User: The target is the flagellar biosynthesis protein FlhF from Bacillaceae.

Target sequence: MGKFSPDNMSQIRKEIGFSPEEIYRKLDEEYGSSSYRVLNKGKKRKWFRKQYIFEFELIQDQKKKDRKTIIDILKESKNERVSSLKNEETLTKIEQIKPETEKVLSSEFSEVWDYLKEQEVDSKWIEHLLETAQKENPKTFEEWKQKVNGVIEQEMTDWAEKNDYQILTLFGPTGVGKTTTLIKIMNRLQKGAKKIGVITTDNFRVGAYEQMKNYSEKLDFPLIQSNIDELKIPVNVFKHQKGMDYILIDTYGRNPKDTEMKEEIEMYLKTVNPESVSLVLAANQKYKDMVKTIRAYDGVSIDHLIITKMDETDSYGFIYNLYKEFNIPISYLTYGQKVPDDIELFTAKNYTKKLWEAFSN

Starting minibinder: MTKEEILRIFDIIEEMMDRAFKRLLDEIIELLAHPDSSGSDEEFEEELERLERKAEKIDRLEDEINRMRRELRRR

Modelled complex:
């Protein structure tokens, strides 16, 4: 790309010594072992000794050329409106630089960066993780991995089931597995010798109540069917007449673009006043759609996120992205369709283990 | 700090600057491949100016780091 320009000629440098080992030592001391590339190794006899001549170039000289090329491209593009043909030529030049730059810069840092990018961690969070981990001075890939995991594990809170709520409500879009997740949570709480009542408000899906009723009979928990705007009575029945330790409320799925959703939820919150509000998201959704869903609940105090369908994705970086963007704890993860099983509490350690699972394969 | 520890810090800064340059290339590719995403011609030109300033900043910082690294190795 300018091979014939005087300014684009490689700066080929020479180093002379009486052994290859001496020449490598000189280059390492002057530039650093990863900062040059030997192009040619010659030798000749001078008087009584072999003399070795290495021709080499500095990696930084090529990087300087690449930076100048990009600056020139940006100046040229600014000074004239670029046609579609010229844009394609320019993109080709840039693409040639990009692959060469990546080759030169491969390292343990780069391998960790690229893997986190493949896992779909947002670049700004990858920067945060690697900058923070660097303070621990990691040298190997495994040390980098361990320090990155340590940052995540320090930042993300493990979920603990506590007796600090009586009413838990699950919100979320259709198809995320909200009903089955509620049953899995109920089953976990019931094993602690707690009395749990369930209220379903999904009167719209065909067979929704029958599904819940079948679970109620199989797993032996009281069930009340209600409309979302009529919850005061069934909540009071479970609270005061039956003395339930927990009341789990299943809502029907709402499209986050539904303009009436926010008003309905605000009315619900005023009427029921739940101590724990969960938003359920499926791991196989697009990240943009997860963000839109969470933002549709602006003004609602969401206490935790539940991530379902973890078995339907191979990239897990979105969980870290959601945590960093919204600062909402993750409470449960689900991995399969078995009810009441296939649910686990979120722990940062189990998450970091999952995050790296695909790397070794 | 020892000489070796300072040189390792420069190696780390170099890696971060190389990543910043890679991100810059991605931003340039996106802008030139999708010019209508910037809106008006004026907004497109402003984005090019922003990327040029970013490229020049990276260039100056890399030159400074390389100079300091060479000086340290010679001492």
């Amino acid at each position: 790309m300018g091979k014939f320009s005087p300014d684009n000629m490689s700066q080929i440098r020479k180093e002379i010594g009486f052994s290859p080992e001496e020449i490598y030592r000189k280059l390492d001391e002057e530039y650093g072992s990863s900062s040059y590339r030997v192009l040619n190794k010659g030798k000749k006899r001078k008087w009584f000794r072999k003399q070795y001549i290495f021709e080499f170039e500095l990696i930084q000289d090529q990087k300087k050329k690449d930076r100048k090329t990009i600056i020139d491209i940006l100046k040229e593009s600014k000074n004239e409106r670029v046609s579609s043909l010229k844009n394609e030529e320019t993109l080709t030049k840039i693409e040639q630089i990009k692959p060469e730059t990546e080759k030169v810069l491969s390292s343990e840092f780069s391998e960790v960066w690229d893997y986190l990018k493949e896992q779909e961690v947002d670049s700004k969070w990858i920067e945060h993780l690697l900058e923070t981990a660097q303070k621990e001075n990691p040298k190997t890939f495994e040390e980098w991995k361990q320090k990155v995991n340590g940052v995540i594990e320090q930042e993300m809170t493990d979920w603990a089931e506590k007796n600090d709520y009586q009413i838990l409500t699950l919100f979320g879009p259709t198809g995320v597995g909200k009903t089955t997740t509620l049953i899995k949570i109920m089953n976990r709480l019931q094993k602690g010798a707690k009395k749990i009542g369930v209220i379903t408000t999904d009167n719209f899906r065909v067979g929704a109540y029958e599904q819940m009723k079948n679970y109620s009979e199989k797993l032996d928990f009281p069930l009340i069917q209600s409309n979302i705007d009529e919850l005061k009575i069934p909540v009071n029945v479970f609270k005061h007449q039956k003395g339930m330790d927990y009341i789990l409320i299943d809502t029907y799925g709402r499209n986050p673009k539904d303009t009436e959703m926010k008003e309905e939820i605000e009315m619900y919150l005023k009427t029921v006043n739940p101590e724990s509000v969960s938003l359920v998201l499926a791991a196989n959704q697009k990240y943009k759609d997860m963000v839109k869903t969470i933002r549709a609940y602006d003004g609602v105090s969401i206490d935790h996120l539940i991530i379902t369908k973890m078995d339907e994705t191979d990239s897990y970086g979105f969980i870290y992205n959601l945590y960093k963007e919204f600062n909402i704890p993750i409470s449960y993860l689900t991995y399969g369709q078995k009810v009441p099983d296939d649910i686990e509490l979120f722990t940062a350690k189990n998450y970091t283990k999952k995050l790296w699972e695909a790397f070794s394969n | 700090m020892t000489k070796e520890e300072i040189l390792r810090i420069f190696d780390i800064i170099e890696e971060m600057m190389d990543r910043a340059f890679k991100r810059l290339l991605d931003e340039i590719i996106e802008l030139l491949a999708h010019p209508d995403s910037s809106g008006s011609d004026e907004e497109f030109e402003e984005e090019l100016e922003r990327l040029e300033r970013k490229a020049e900043k990276i260039d100056r910082l890399e030159d400074e780091i390389n100079r300091m690294r060479r000086e340290l190795r010679r001492r």

Expert: None of these binders has been made or tested, so all structures and binding effects are computed predictions.

User: The first trial makes E52Q and D59E in the binder's second helix. What happens?

Expert: The pair is predicted to be very harmful and is dropped. E52 forms a salt bridge with target K78, and D59 with target K64 and R67. Removing one charge and extending the other may upset these pairings, but the variant has no reliable pose to confirm it.

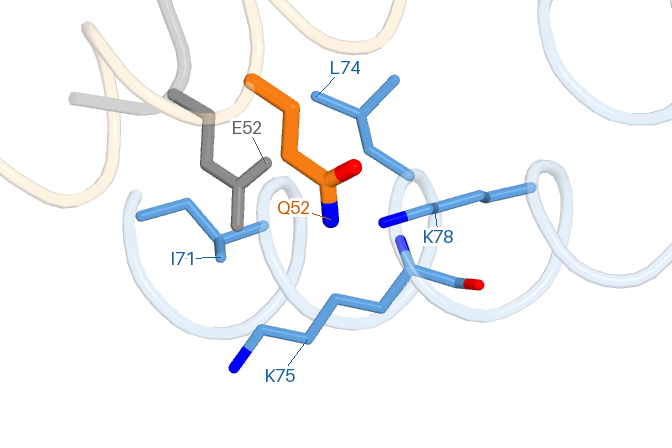
E52Q near target L74, K75 and K78, with old side chains gray, new ones orange and target residues blue. In every panel, a dashed line is a polar contact in that particular model; the discussion ignores those that don't recur across predictions.

User: What about R23K in the first helix, with E52F and E62D in the second?

Expert: This scores below the parent, still the starting design. R23 has no stable contact to lose, but phenylalanine cannot replace E52's salt bridge, and aspartate shortens the side chain lying against target R67. The variant's placement is uncertain, as is the cause.

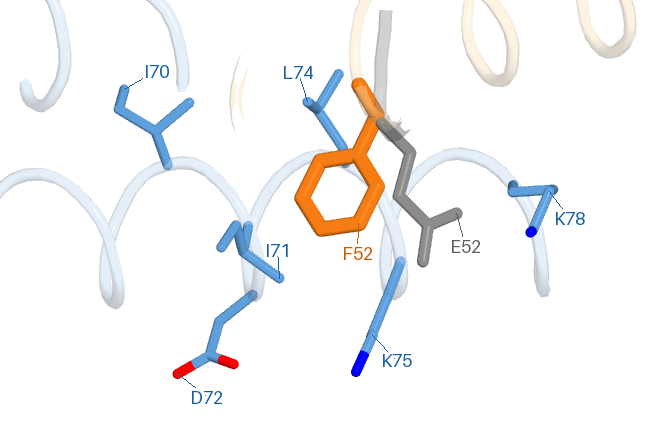
E52F overlaid on the parent's pose, near target L74, K75 and K78.

User: And D18V with R73M, one in each helix?

Expert: They are predicted to be harmless but no improvement, so the parent stays. D18 gives up its salt bridge to target K63, and R73 its hydrogen bond to the backbone of target Y31. Their replacements only graze the surface, though new contacts from binder M16 to target F109 and L130 may compensate.

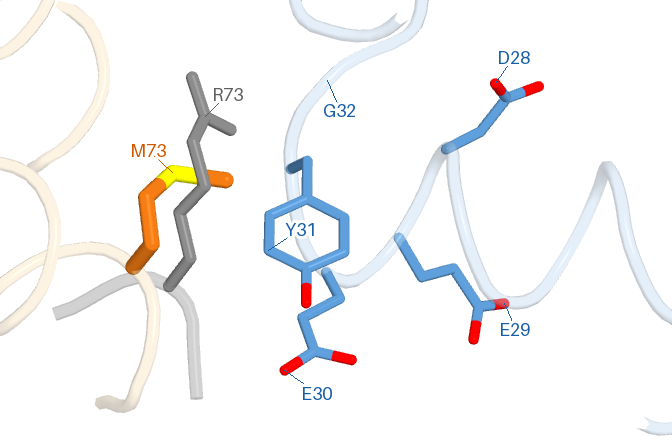
R73M beside target E30, Y31 and G32.

User: How do K22F and R23F fare in the first helix?

Expert: The variant scores above the parent and replaces it. Position 22 moves from target E102 to K98, while the previously idle position 23 now rests against target W113, K117, S123 and I126. Covering this partly hydrophobic patch with a ring plausibly helps, though neither substitution is tried alone.

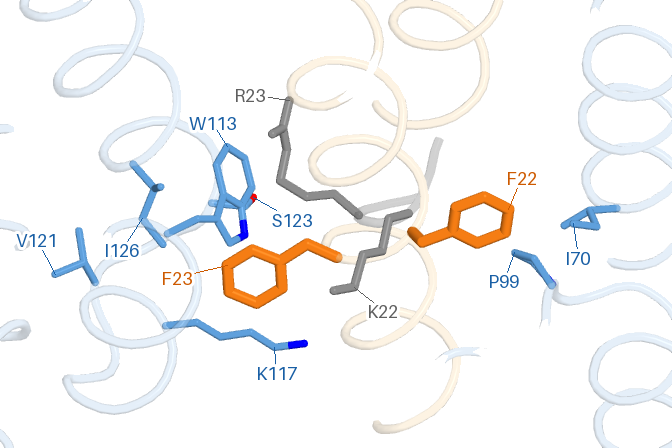
K22F and R23F, with target I70, W113, K117 and I126.

User: Next is I29G in the first helix, with E52V and E62D in the second.

Expert: These score far below the parent and are discarded, with no dependable pose. In the parent, I29 touches target L91, while E52 and E62 pair with target K75 and R67. Glycine removes a hydrophobic side chain and valine a charge, and both also tend to weaken helices.

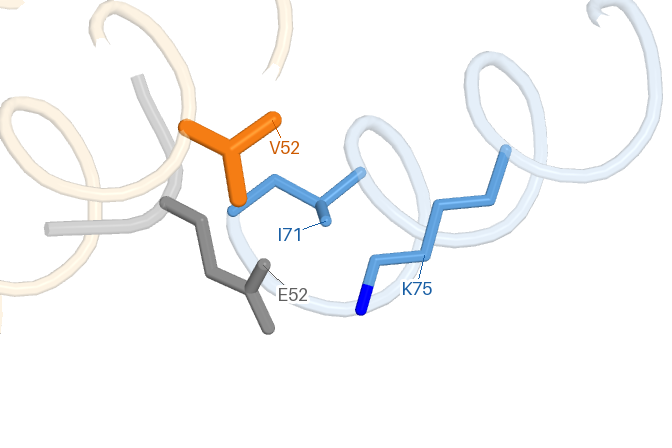
E52V superimposed on the parent's pose, near target I71 and K75.

User: What about F21D in the first helix and R73N in the second?

Expert: Together they are predicted to be very harmful, leaving the parent in place. F21 lies along target R67, and R73 bonds to target Y31's backbone. The variant cannot be placed reliably, but since R73M was tolerated, I suspect the exchange of a ring for a small charged group.

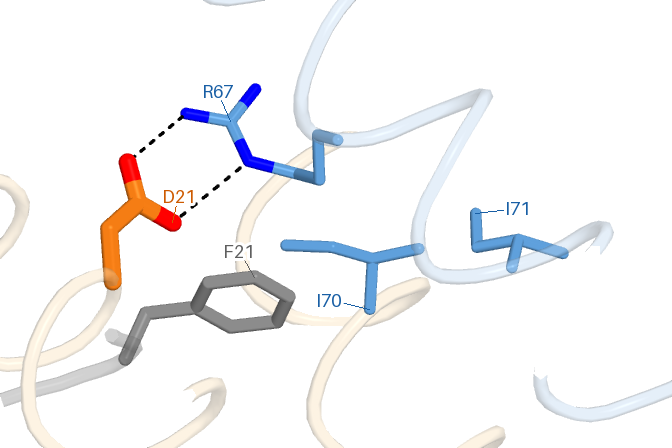
F21D near target R67, I70 and I71.

User: And R19I with I29Y, both in the first helix?

Expert: This pair is predicted to be helpful and is carried forward. I19 gives up arginine's salt bridge to target D114 but stays against F109 and meets Q134. Y29 keeps the contact with target L91, reaches I94 and hydrogen bonds to E95. Tyrosine's ring and hydroxyl seem suited to that mixed surface.

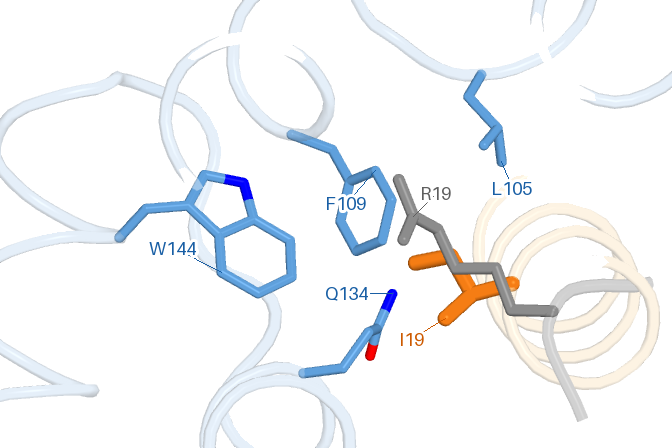
R19I with the old binder overlaid on the new pose, near target L105, F109 and Q134.

User: What do I28V and N66Y do, one in each helix?

Expert: They score level with the parent and are not kept. The smaller V28 still reaches target L74. Y66 stays against target Q60 without asparagine's hydrogen bond, while binder E14 picks up a bond to Q60, perhaps offsetting the loss.

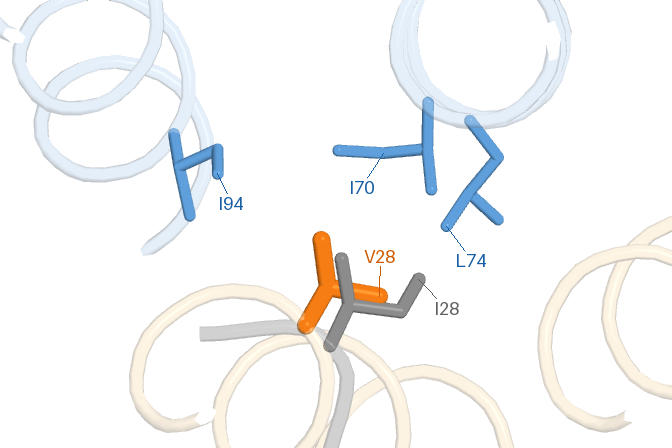
I28V near target I70, L74 and I94.

User: How about A20S in the first helix, with L48I and E62M in the second?

Expert: Scoring above the parent, this becomes the new one. Serine's hydroxyl turns a glancing contact with target E131 into a hydrogen bond. I48 adds target L74 to leucine's contacts with S77 and K78. M62 loses a salt bridge to target K63 but still lies along R67. Any of them could contribute.

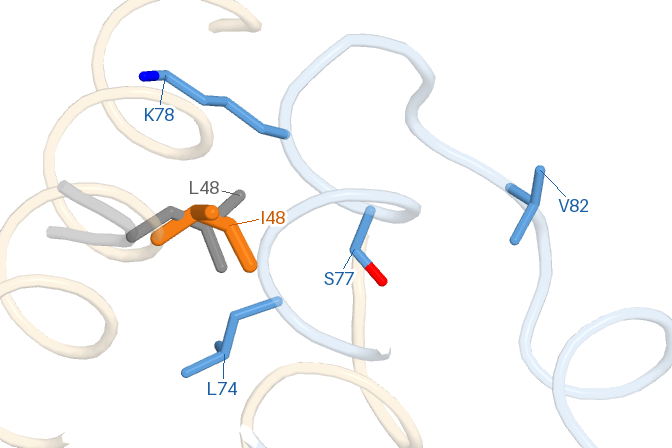
L48I against target L74, S77 and K78.

User: What follows from M16G and L25V in the first helix?

Expert: They are predicted to be helpful and are kept. G16 largely gives up methionine's contacts with target Q134 and K135. V25 holds target I70, I97 and K98 but releases I94 and T101. Binder I12 gains a backbone hydrogen bond to Q134, and F21 reaches T101. Smaller residues may let the helix settle differently, though the contacts do not clearly explain the gain.

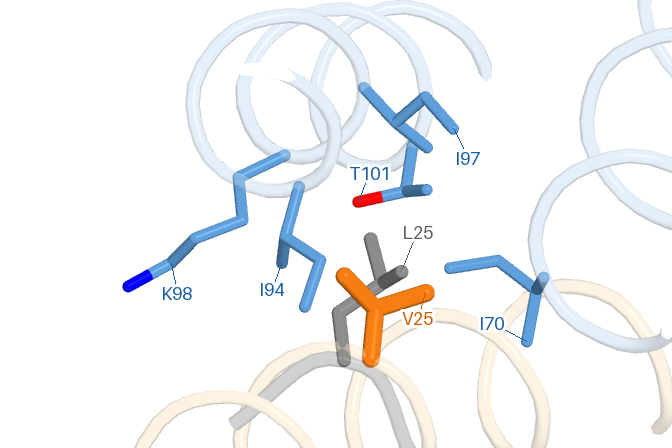
L25V among target I70, I97 and K98.

User: And D26H in the first helix with E52D in the second?

Expert: The pair is predicted to be harmless, with no gain, so the parent stands. H26 trades a salt bridge to target K98 for contact with K98 and W113. D52 preserves the salt bridge to target K78, suggesting that charge matters more than length there.

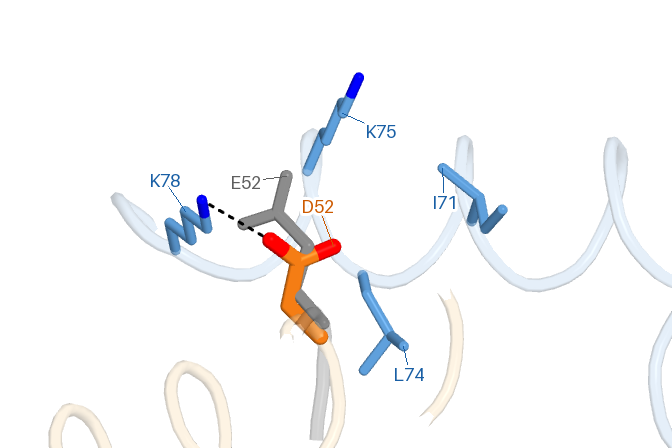
D52 replacing E52 near target L74 and K78.

User: What about A55E and M62A in the second helix?

Expert: This scores far below the parent and is dropped. A55 only brushes target I71 and L74, whereas E55 presses against R67, K68 and I71, forming a salt bridge with R67. A62 leaves R67 for target Q60. The binder shifts and loses hydrogen bonds to target Q134, perhaps because glutamate crowds the interface.

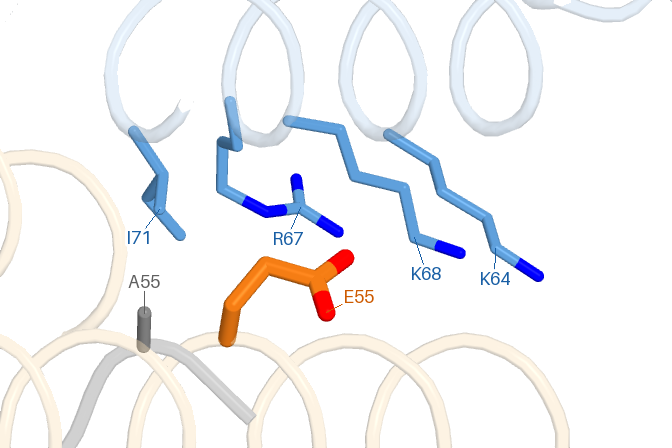
A55E with the old binder overlaid on the new pose, near target R67, K68 and I71.

User: How do I19L and F23Y in the first helix fare, with S38E in the loop?

Expert: They are predicted to be harmful and are set aside. L19 swaps target Q134 for L105, and Y23 leaves target I126 while hydrogen bonding to E131. E38, formerly a serine skimming target R81, pairs with K292. These additions apparently do not make up for binder I12 and E15 losing their bonds to Q134.

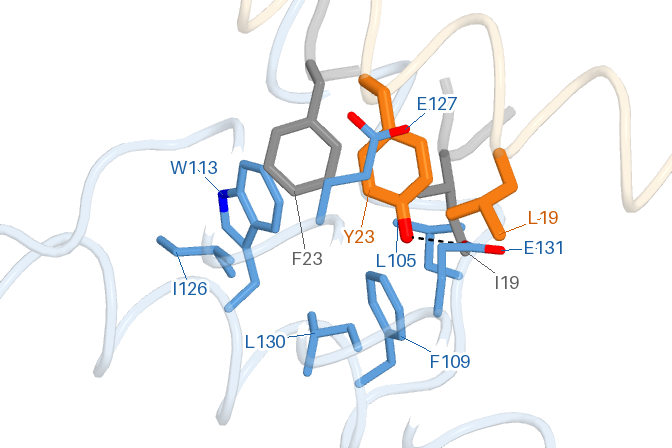
F23Y and I19L near target L105, F109, W113 and E131.

User: And F22Q with L32E, in the first helix?

Expert: The variant scores far below the parent, which stays. F22 by now nestles among target T101, E102, L105, F109 and W113, while glutamine just skims T101. E32 gains a hydrogen bond to target S77 but puts a charge beside I94, where leucine sat loosely. Both changes plausibly mismatch hydrophobic surfaces.

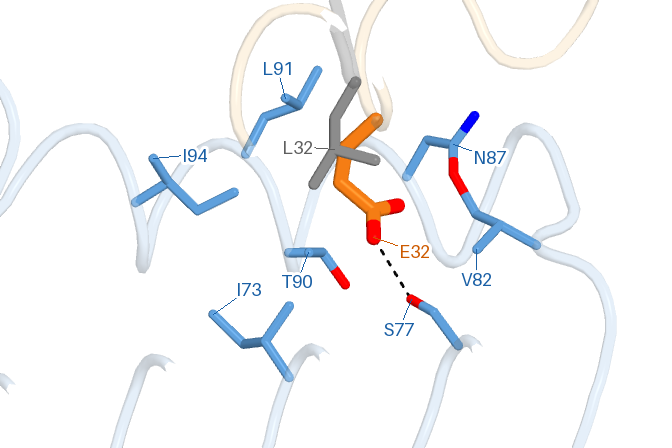
L32E near target S77, N87, T90 and I94.

User: What about E14T and F22Y, in the same helix?

Expert: They are predicted to be very harmful and are not kept. T14 cannot maintain the salt bridge to target K63. Y22 retains most of phenylalanine's neighbors but loses target W113, and binder E15 lets go of Q134. The missing charge or the added hydroxyl could be responsible.

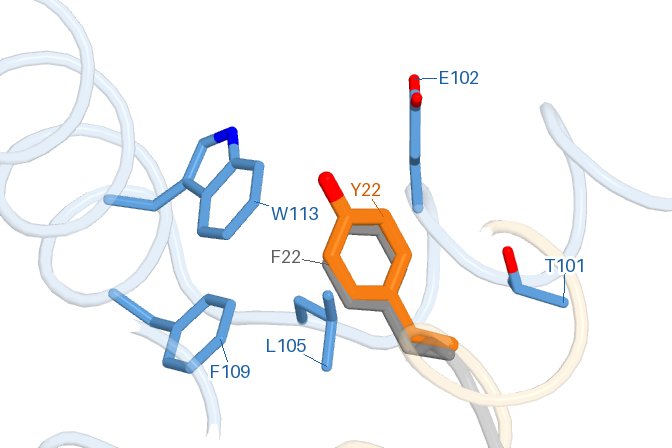
F22Y among target L105, F109 and W113.

User: Which design is best overall?

Expert: The current parent scores far above the start and has a confidently predicted interface. It carries M16G, R19I, A20S, K22F, R23F, L25V, I29Y, L48I and E62M.

Final sequence: MTKEEILRIFDIIEEGMDISFFFLVDEIYELLAHPDSSGSDEEFEEEIERLERKAEKIDRLMDEINRMRRELRRR

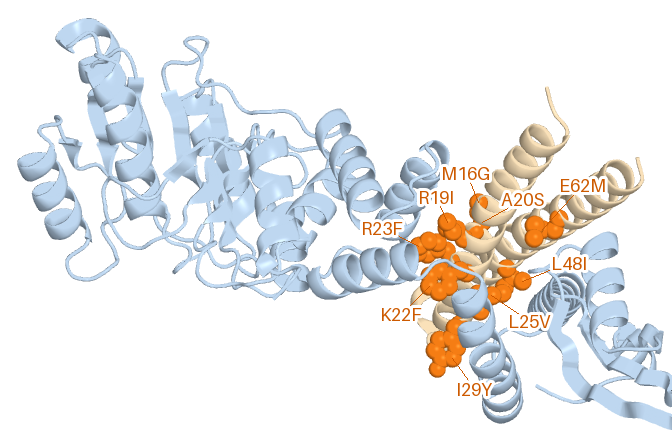
The final complex, with the target pale blue, the binder pale orange and side chains that differ from the start as orange spheres.

User: What does this target want from a binder?

Expert: The predictions favor a largely hydrophobic first helix, although substitutions are only ever assessed in groups. Binder I19, F22 and F23 cover the target patch around F109 and W113. F21 and V25 sit against target I70, and Y29 combines packing around L91 with a hydrogen bond to E95. Binder I12, E15 and S20 add hydrogen bonds to target Q134 and E131.

The second helix does best pairing acids with the target's basic residues: glutamate or aspartate at 52 for K78, and D59 and D63 for K64 and R67. Binder I48 and M62 supply nonpolar contact alongside them.

The predictions argue against removing the charge at binder positions 14 or 52, enlarging A55, putting glycine at 29, or making 21, 22, 23 or 32 more polar. A new salt bridge is not enough if the surrounding fit suffers.